Fitting a nanobody to an Asp23/Gls24 family envelope stress response protein

The site on this Asp23/Gls24 family envelope stress response protein poses a problem of mixed chemistry. Valines and leucines lie interleaved with aspartates and glutamates, so a binder must cover nonpolar surface while accommodating charges that are costly to remove from water.

Target sequence: MIERTSDPGLIAQTVALHLAGLAGVARLTAGAGAEAATYYAGGKTLGVVVRQDLVRLHIVVLELPLVGVAERVRETVQRALRALGAERPVEVVVEDVELDQLPLSLPPRIEPHIEPIITRTI

Starting nanobody: QVQLQESGGGLVQAGGSLRLSCAGSGRTSSISIMAWFRQAPGKEREFVSSILFSNDNTVYRDSVKGRFTIARDNAANAVYLQMNSLKPEDTAVYYCAADDYSTNEVYWGQGTQVTVSS

Here is the predicted structure of the unmutated complex.
Amino acid sequence: MIERTSDPGLIAQTVALHLAGLAGVARLTAGAGAEAATYYAGGKTLGVVVRQDLVRLHIVVLELPLVGVAERVRETVQRALRALGAERPVEVVVEDVELDQLPLSLPPRIEPHIEPIITRTI
Amino acid sequence: QVQLQESGGGLVQAGGSLRLSCAGSGRTSSISIMAWFRQAPGKEREFVSSILFSNDNTVYRDSVKGRFTIARDNAANAVYLQMNSLKPEDTAVYYCAADDYSTNEVYWGQGTQVTVSS
């Protein structure tokens, strides 16, 4: 069996590349707390944490619902890790949102919750 | 299965203040974000402010920064928008939105009118 365990820097850079331009994702981010990153000779990849037991993504999201974007990210990263022979659990952390580019039409009312009206036959 | 009800809108003179509330009812335990949007007559709906529940990070549209403050009250299951130094261009219907990670759905309130007179 050929071992395709990749060094964390290669994993982080590959994951970041696959997330570039993914719908609903603005960017990877270091987050507000301890810097989320993978460090290697010659640089770092923000927003990707590579451990032996998981890979975690820290993202800024462009659209609602947030879980839909997070699932898209997880699936994309899982495929990239399988191709590298580096498969492990994937976590996605939404650190921030940028919602000023949401679709601007008002959605249909989903159910009035404040004014039940007596139903009348017409 | 989340119902949202806005309140606190009304008529106010320029330079005045209003506080909007958005109360959630129903299955609110999985709300991940609440946000305010507004729509003026003849214009597209636009983002105003949001608060992300996981870390309390807040975001504001540039034109309201320093004038508007979003906050949540976990005990009341509510989000507030404090609007200070109101201007006529803030006149709009303000909508509350919530995202529920358990249903992968976005819920909207019915809106509250804010009118700022010169």

Residues are numbered sequentially along each chain, not by an antibody scheme, and all mutations are in the binder. Every structure and outcome here comes from computation, and none is measured.

The first mutant combines N57K in CDR2 with S102R in CDR3. N57 hydrogen bonds to target D96, while S102 has no stable partner. The mutant is predicted to bind better than the start, and both mutations are kept. In a shifted pose, K57 forms a salt bridge with target D96 and R102 rests against target P116. Charge pairing plausibly helps, although either mutation could contribute.

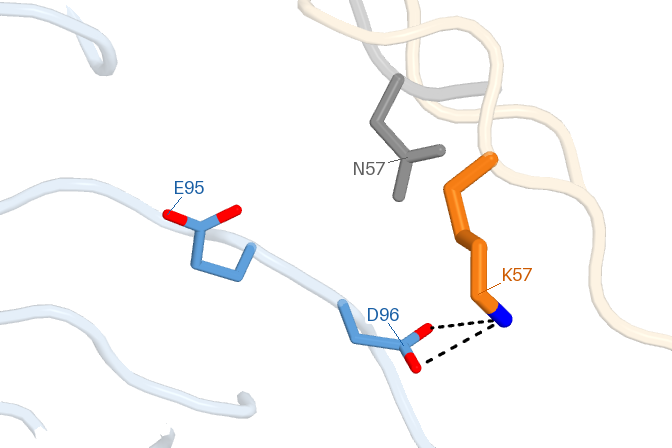
N57K beside target E95 and D96, with the old side chain gray, the new one orange and target residues blue. In every panel, a dashed line is a polar contact in that particular model; some don't hold up in repeat predictions, and the text doesn't count them.

Onto this design come I33F in CDR1, V59E in CDR2 and N104S in CDR3. I33 lies against target L64, L66 and V97, V59 grazes target D96 and V97, and N104 touches target V67 and bonds to the G68 backbone. Predicted to bind better, this becomes the best design so far. The binder resettles, with F33 also reaching target L99, S104 meeting target P65, and E59 lying against target D96, near E98. The ring may fill the hydrophobic patch better, but its effect is not isolated, and the clustering of acids offers no evident benefit.

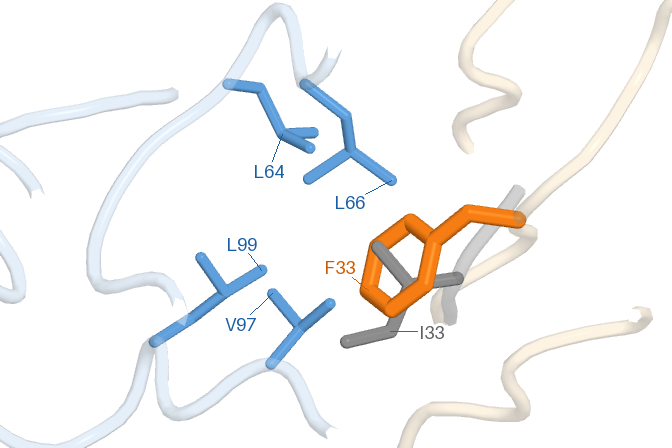
I33F among target L64, L66, V97 and L99.

L52M alters a CDR2 leucine resting on target V94 and E95, and Y101F a CDR3 tyrosine that brushes target V67. Together they are predicted to bind far worse and are dropped. F101 still brushes V67, but the pose moves, M52 retains only V94, and S104 leaves target P65. Flexible methionine may fit the strand less snugly than leucine.

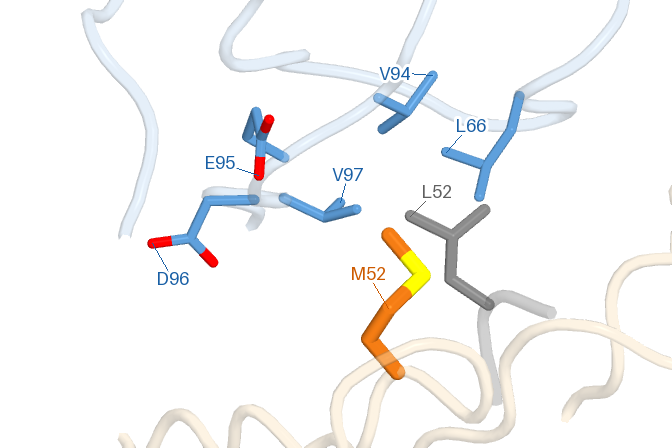
L52M with target L66 and V94 through V97.

The next mutant carries S30G, at a CDR1 position without lasting contacts, and the reversions F33I and E59V. F33 covers the hydrophobic patch, and E59 adjoins target D96. It is predicted to bind worse and is set aside. I33 misses target L99, and binder D99 loses its packing against target L64 and L66, suggesting a looser fit around the patch.

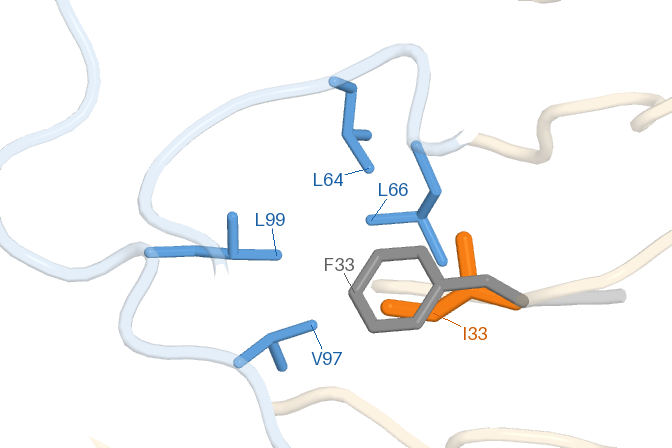
F33I with target L64, L66, V97 and L99, the old binder superposed on the new pose.

L52Y, S54K and N55W all fall in CDR2, where L52 contacts target V94 and E95, S54 skims V94, and N55 bonds to the E95 backbone. This combination is predicted to bind far worse and is not kept. Y52 bonds to the target V94 backbone, and W55 bonds to target E95 and reaches A32. However, F33, E59 and S104 each lose a packing partner, so the bulky residues may gain local contacts by displacing the rest of the binder.

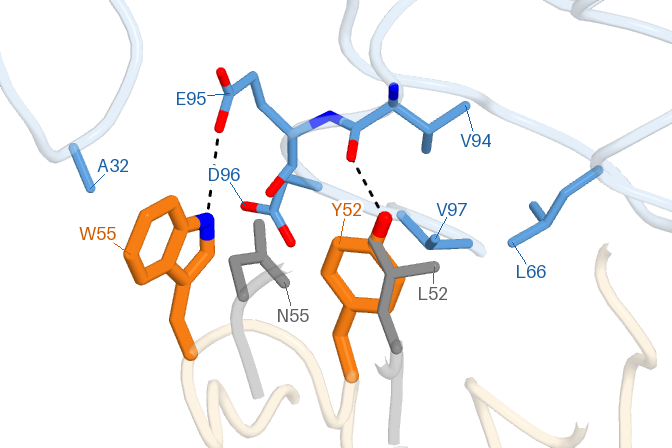
L52Y and N55W with target A32, L66 and V94 through V97.

In CDR3, Y101V shortens the residue that brushes target V67, and S104G removes the side chain lying on target P65. The pair is predicted to bind better and joins the best design so far. Both new residues touch the target only lightly, while framework R45 gains contact with target L106. Smaller residues may let the loop settle more easily, though the local contacts do not explain the gain.

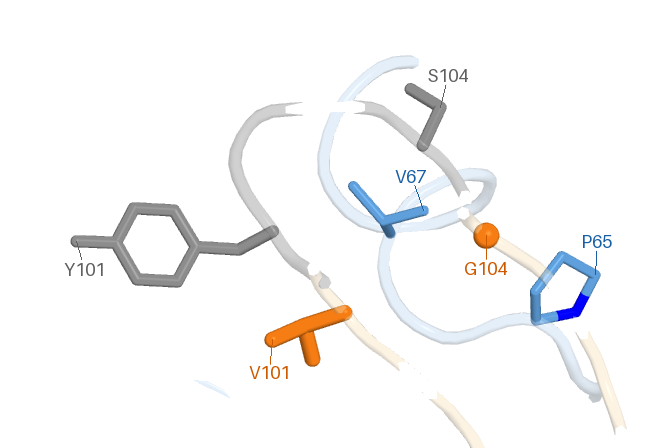
S104G and Y101V near target P65 and V67.

L52Y is next paired with K57N, changing the leucine on target V94 and E95 and the lysine bridged to target D96. The mutant is predicted to bind far worse and is discarded. Y52 again spreads along the strand, N57 offers a hydrogen bond in place of the salt bridge, and F33 loses target L66. Both crowding and weaker charge pairing may contribute.

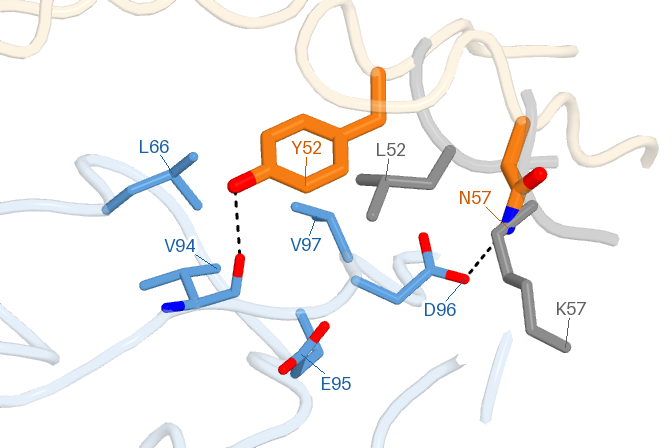
L52Y and K57N with target L66 and V94 through V97.

F33Q with L52Y replaces the ring on the hydrophobic patch and the leucine on the adjacent strand. Predicted to bind far worse, the pair is not retained. No reliable pose emerges, so new contacts are unknown, but a polar amide would probably be a poor partner for leucines and valine.

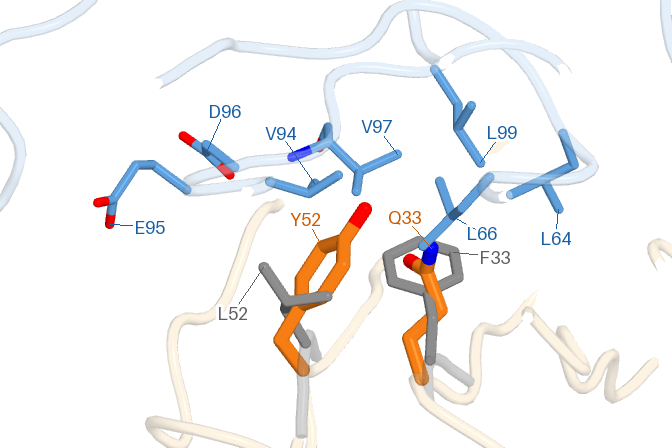
L52Y and F33Q laid onto the earlier pose, with target L64, L66, V94 through V97 and L99.

F33I, E59V and V101Y restore starting residues at positions facing the hydrophobic patch, target D96 and target V67, respectively. This mutant is predicted to bind worse, and the best design so far stands. I33 falls short of target L99, while V59 and Y101 make only glancing contacts. Reduced packing is a possible cause.

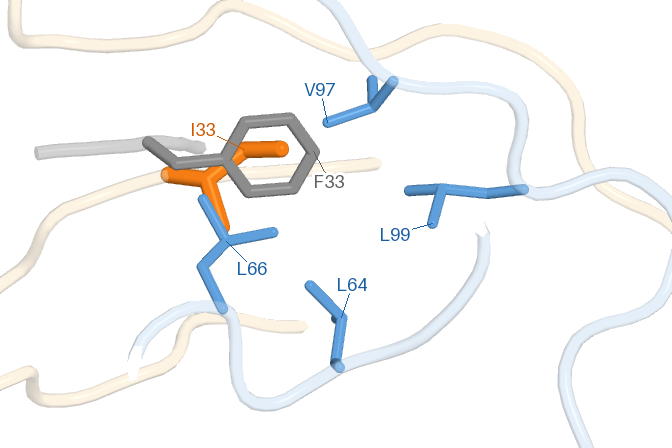
F33I amid target L64, L66, V97 and L99.

Within CDR1, R27K changes a residue with no persistent contact, and F33L changes the ring touching target L64, L66, V97 and L99. The mutant is predicted to bind about as well and is not adopted. L33 keeps only L64 and V97, and framework F37 also loses target L99. Neither an aromatic ring nor these L99 contacts therefore seems essential.

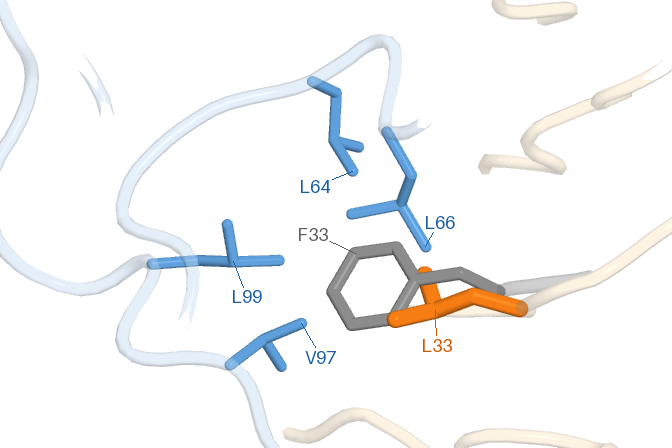
F33L with target L64, L66, V97 and L99.

Another mutant combines K57H, D99Q and G104S. K57 pairs with target D96, G104 skims target P65 and V67, and D99 in CDR3 contacts target L64 and L66 and bonds to the L66 backbone. It is predicted to bind far worse and is dropped. Its placement is uncertain, but removing the charges from two polar anchors could account for the loss.

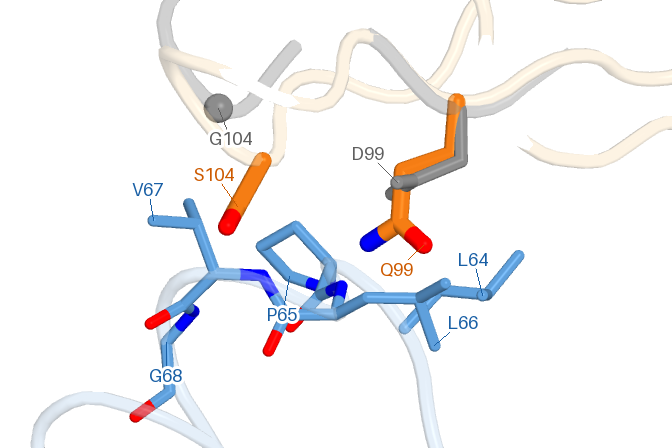
D99Q and G104S laid onto the earlier pose, with target L64 through G68.

F33V and E59V put valine in place of both the ring on the patch and the glutamate against target D96. The result is predicted to bind far worse and is left behind. V33 reaches only target L66 and V97, and V59 scarcely meets the strand. A short side chain branched at the beta carbon may fit position 33 poorly, though E59V could matter as much.

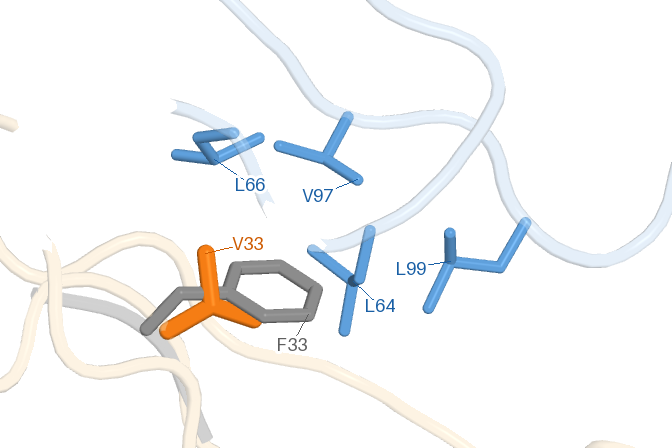
F33V with target L64, L66, V97 and L99.

D99E lengthens the acid contacting target L64 and L66, while Y107W changes a CDR3 residue without a regular partner. The two are predicted to bind worse and are not carried forward. E99 bonds to the backbones of target L66 and V67 but trades L64 for P65, and L52 loses target E95. The extra methylene may push the binder out of register despite the added hydrogen bond.

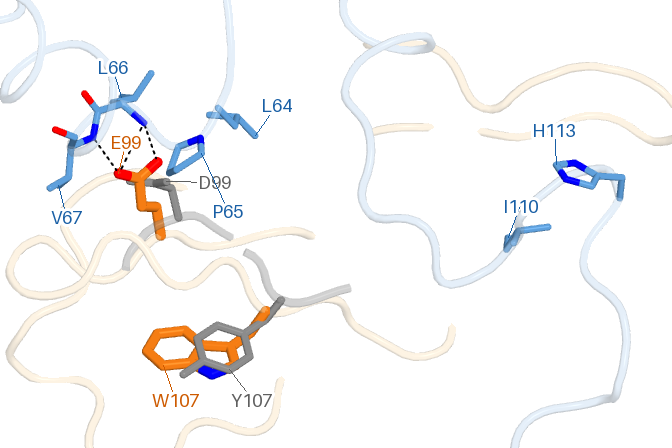
D99E and Y107W with target L64 through V67, I110 and H113.

F33I and E59V are then made on their own, again replacing the residues on the patch and beside target D96. This mutant is predicted to bind far worse and is rejected. I33 touches only target L66 and V97, and V59 makes slight contact. The F33 and E59 pair evidently matters, but their shares remain unresolved.

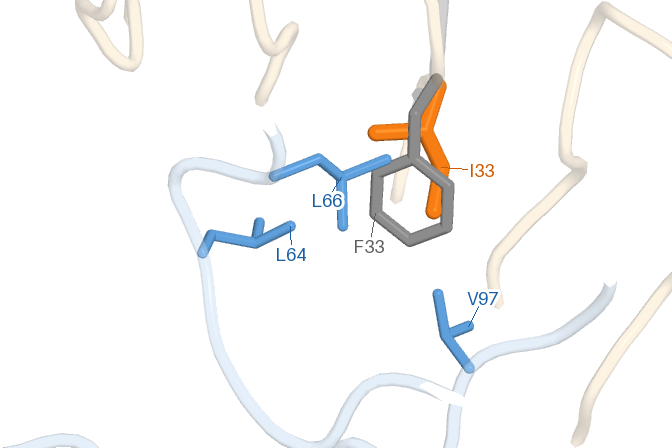
F33I with target L64, L66 and V97, the old binder superposed on the new pose.

F33H, N55F and V106A span all three CDRs. F33 covers the patch, N55 bonds to the target E95 backbone, and V106 lies on target L64 and P65. The trio is predicted to bind far worse and is abandoned. Without a dependable pose, one can only infer that a more polar ring, a lost amide and a shorter side chain may each weaken the fit.

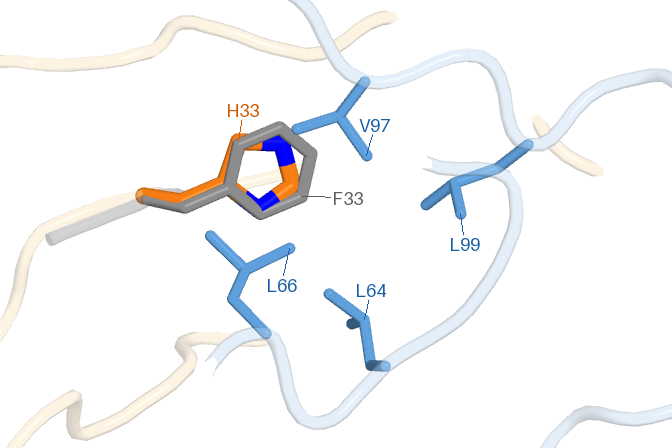
F33H laid onto the earlier pose, with target L64, L66, V97 and L99.

S50W enlarges a CDR2 serine that just reaches target V97, and N55Q extends the amide bonded to the target E95 backbone. Predicted to bind far worse, this mutant is also dropped. It cannot be placed with confidence, though tryptophan may crowd the strand and glutamine may misplace the hydrogen bond.

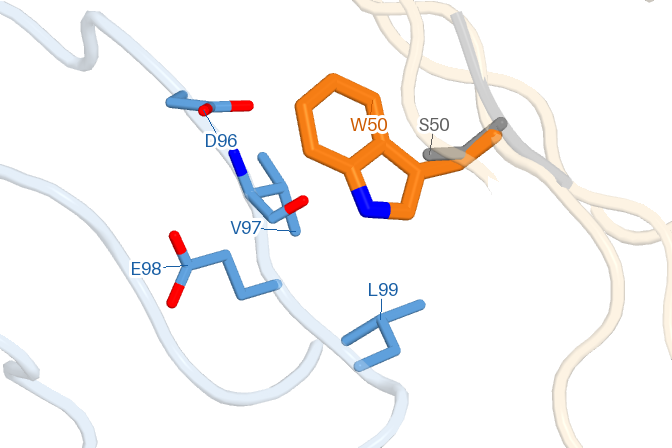
S50W laid onto the earlier pose, with target D96 through L99.

L52K, E59R and D99V replace the residues on target V94 and E95, beside target D96, and bonded to target L66, respectively. The mutant is predicted to bind far worse and is not kept. No trustworthy pose results. Arginine might seem suited to the acidic strand, but any benefit could be masked by the loss of leucine packing and of the aspartate's hydrogen bond.

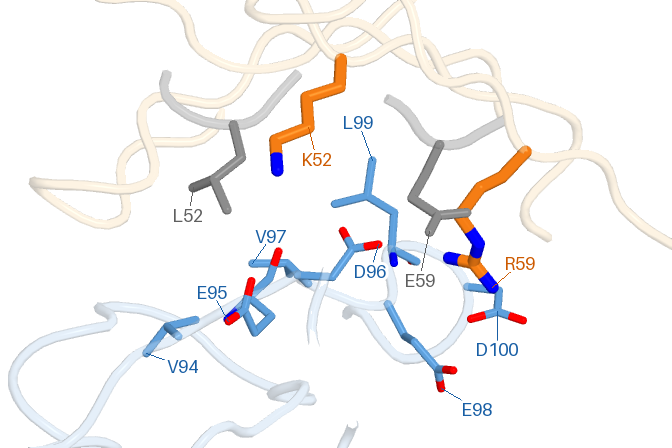
E59R and L52K with target V94 through D100.

The best design overall is the sixth mutant, which differs from the start by I33F, N57K, V59E, Y101V, S102R and N104G. It is predicted to bind far better than the starting nanobody, with a confidently modelled interface.

Final sequence: QVQLQESGGGLVQAGGSLRLSCAGSGRTSSISFMAWFRQAPGKEREFVSSILFSNDKTEYRDSVKGRFTIARDNAANAVYLQMNSLKPEDTAVYYCAADDVRTGEVYWGQGTQVTVSS

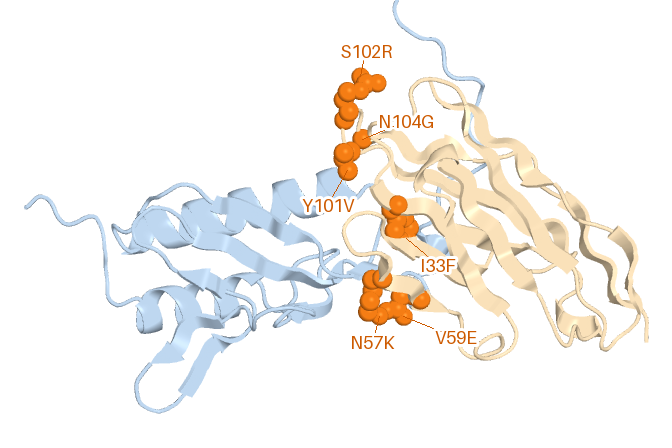
The final complex, with the target pale blue, the binder pale orange and side chains that differ from the start as orange spheres.

The predictions favor a hydrophobic centre bordered by well-placed polar groups. Binder position 33 suits phenylalanine, or about equally leucine, facing the patch of target L64, L66, V97 and L99. Along the target strand, the favored binder residues are L52 against V94, N55 bonded to the E95 backbone, and K57 paired with D96. E59 belongs to the favored combination despite its acidic neighbours. In CDR3, the preference is for aspartate at 99 to meet the target L66 backbone, valine at 106 against target L64 and P65, and small residues at 101 and 104. Framework F37, F47, R45 and W108 extend the packing over target L99, D100, L106 and P107, while R61 forms a salt bridge with target D100.

The predictions disfavor large aromatics at binder positions 50, 52 and 55, polar residues at 33, isoleucine or valine at 33 together with valine at 59, and replacement of L52, K57 or D99. Because every mutant changes several residues, these preferences are firmest as combinations. Across them, added local contacts tend not to improve predicted binding when they come at the expense of the fit elsewhere.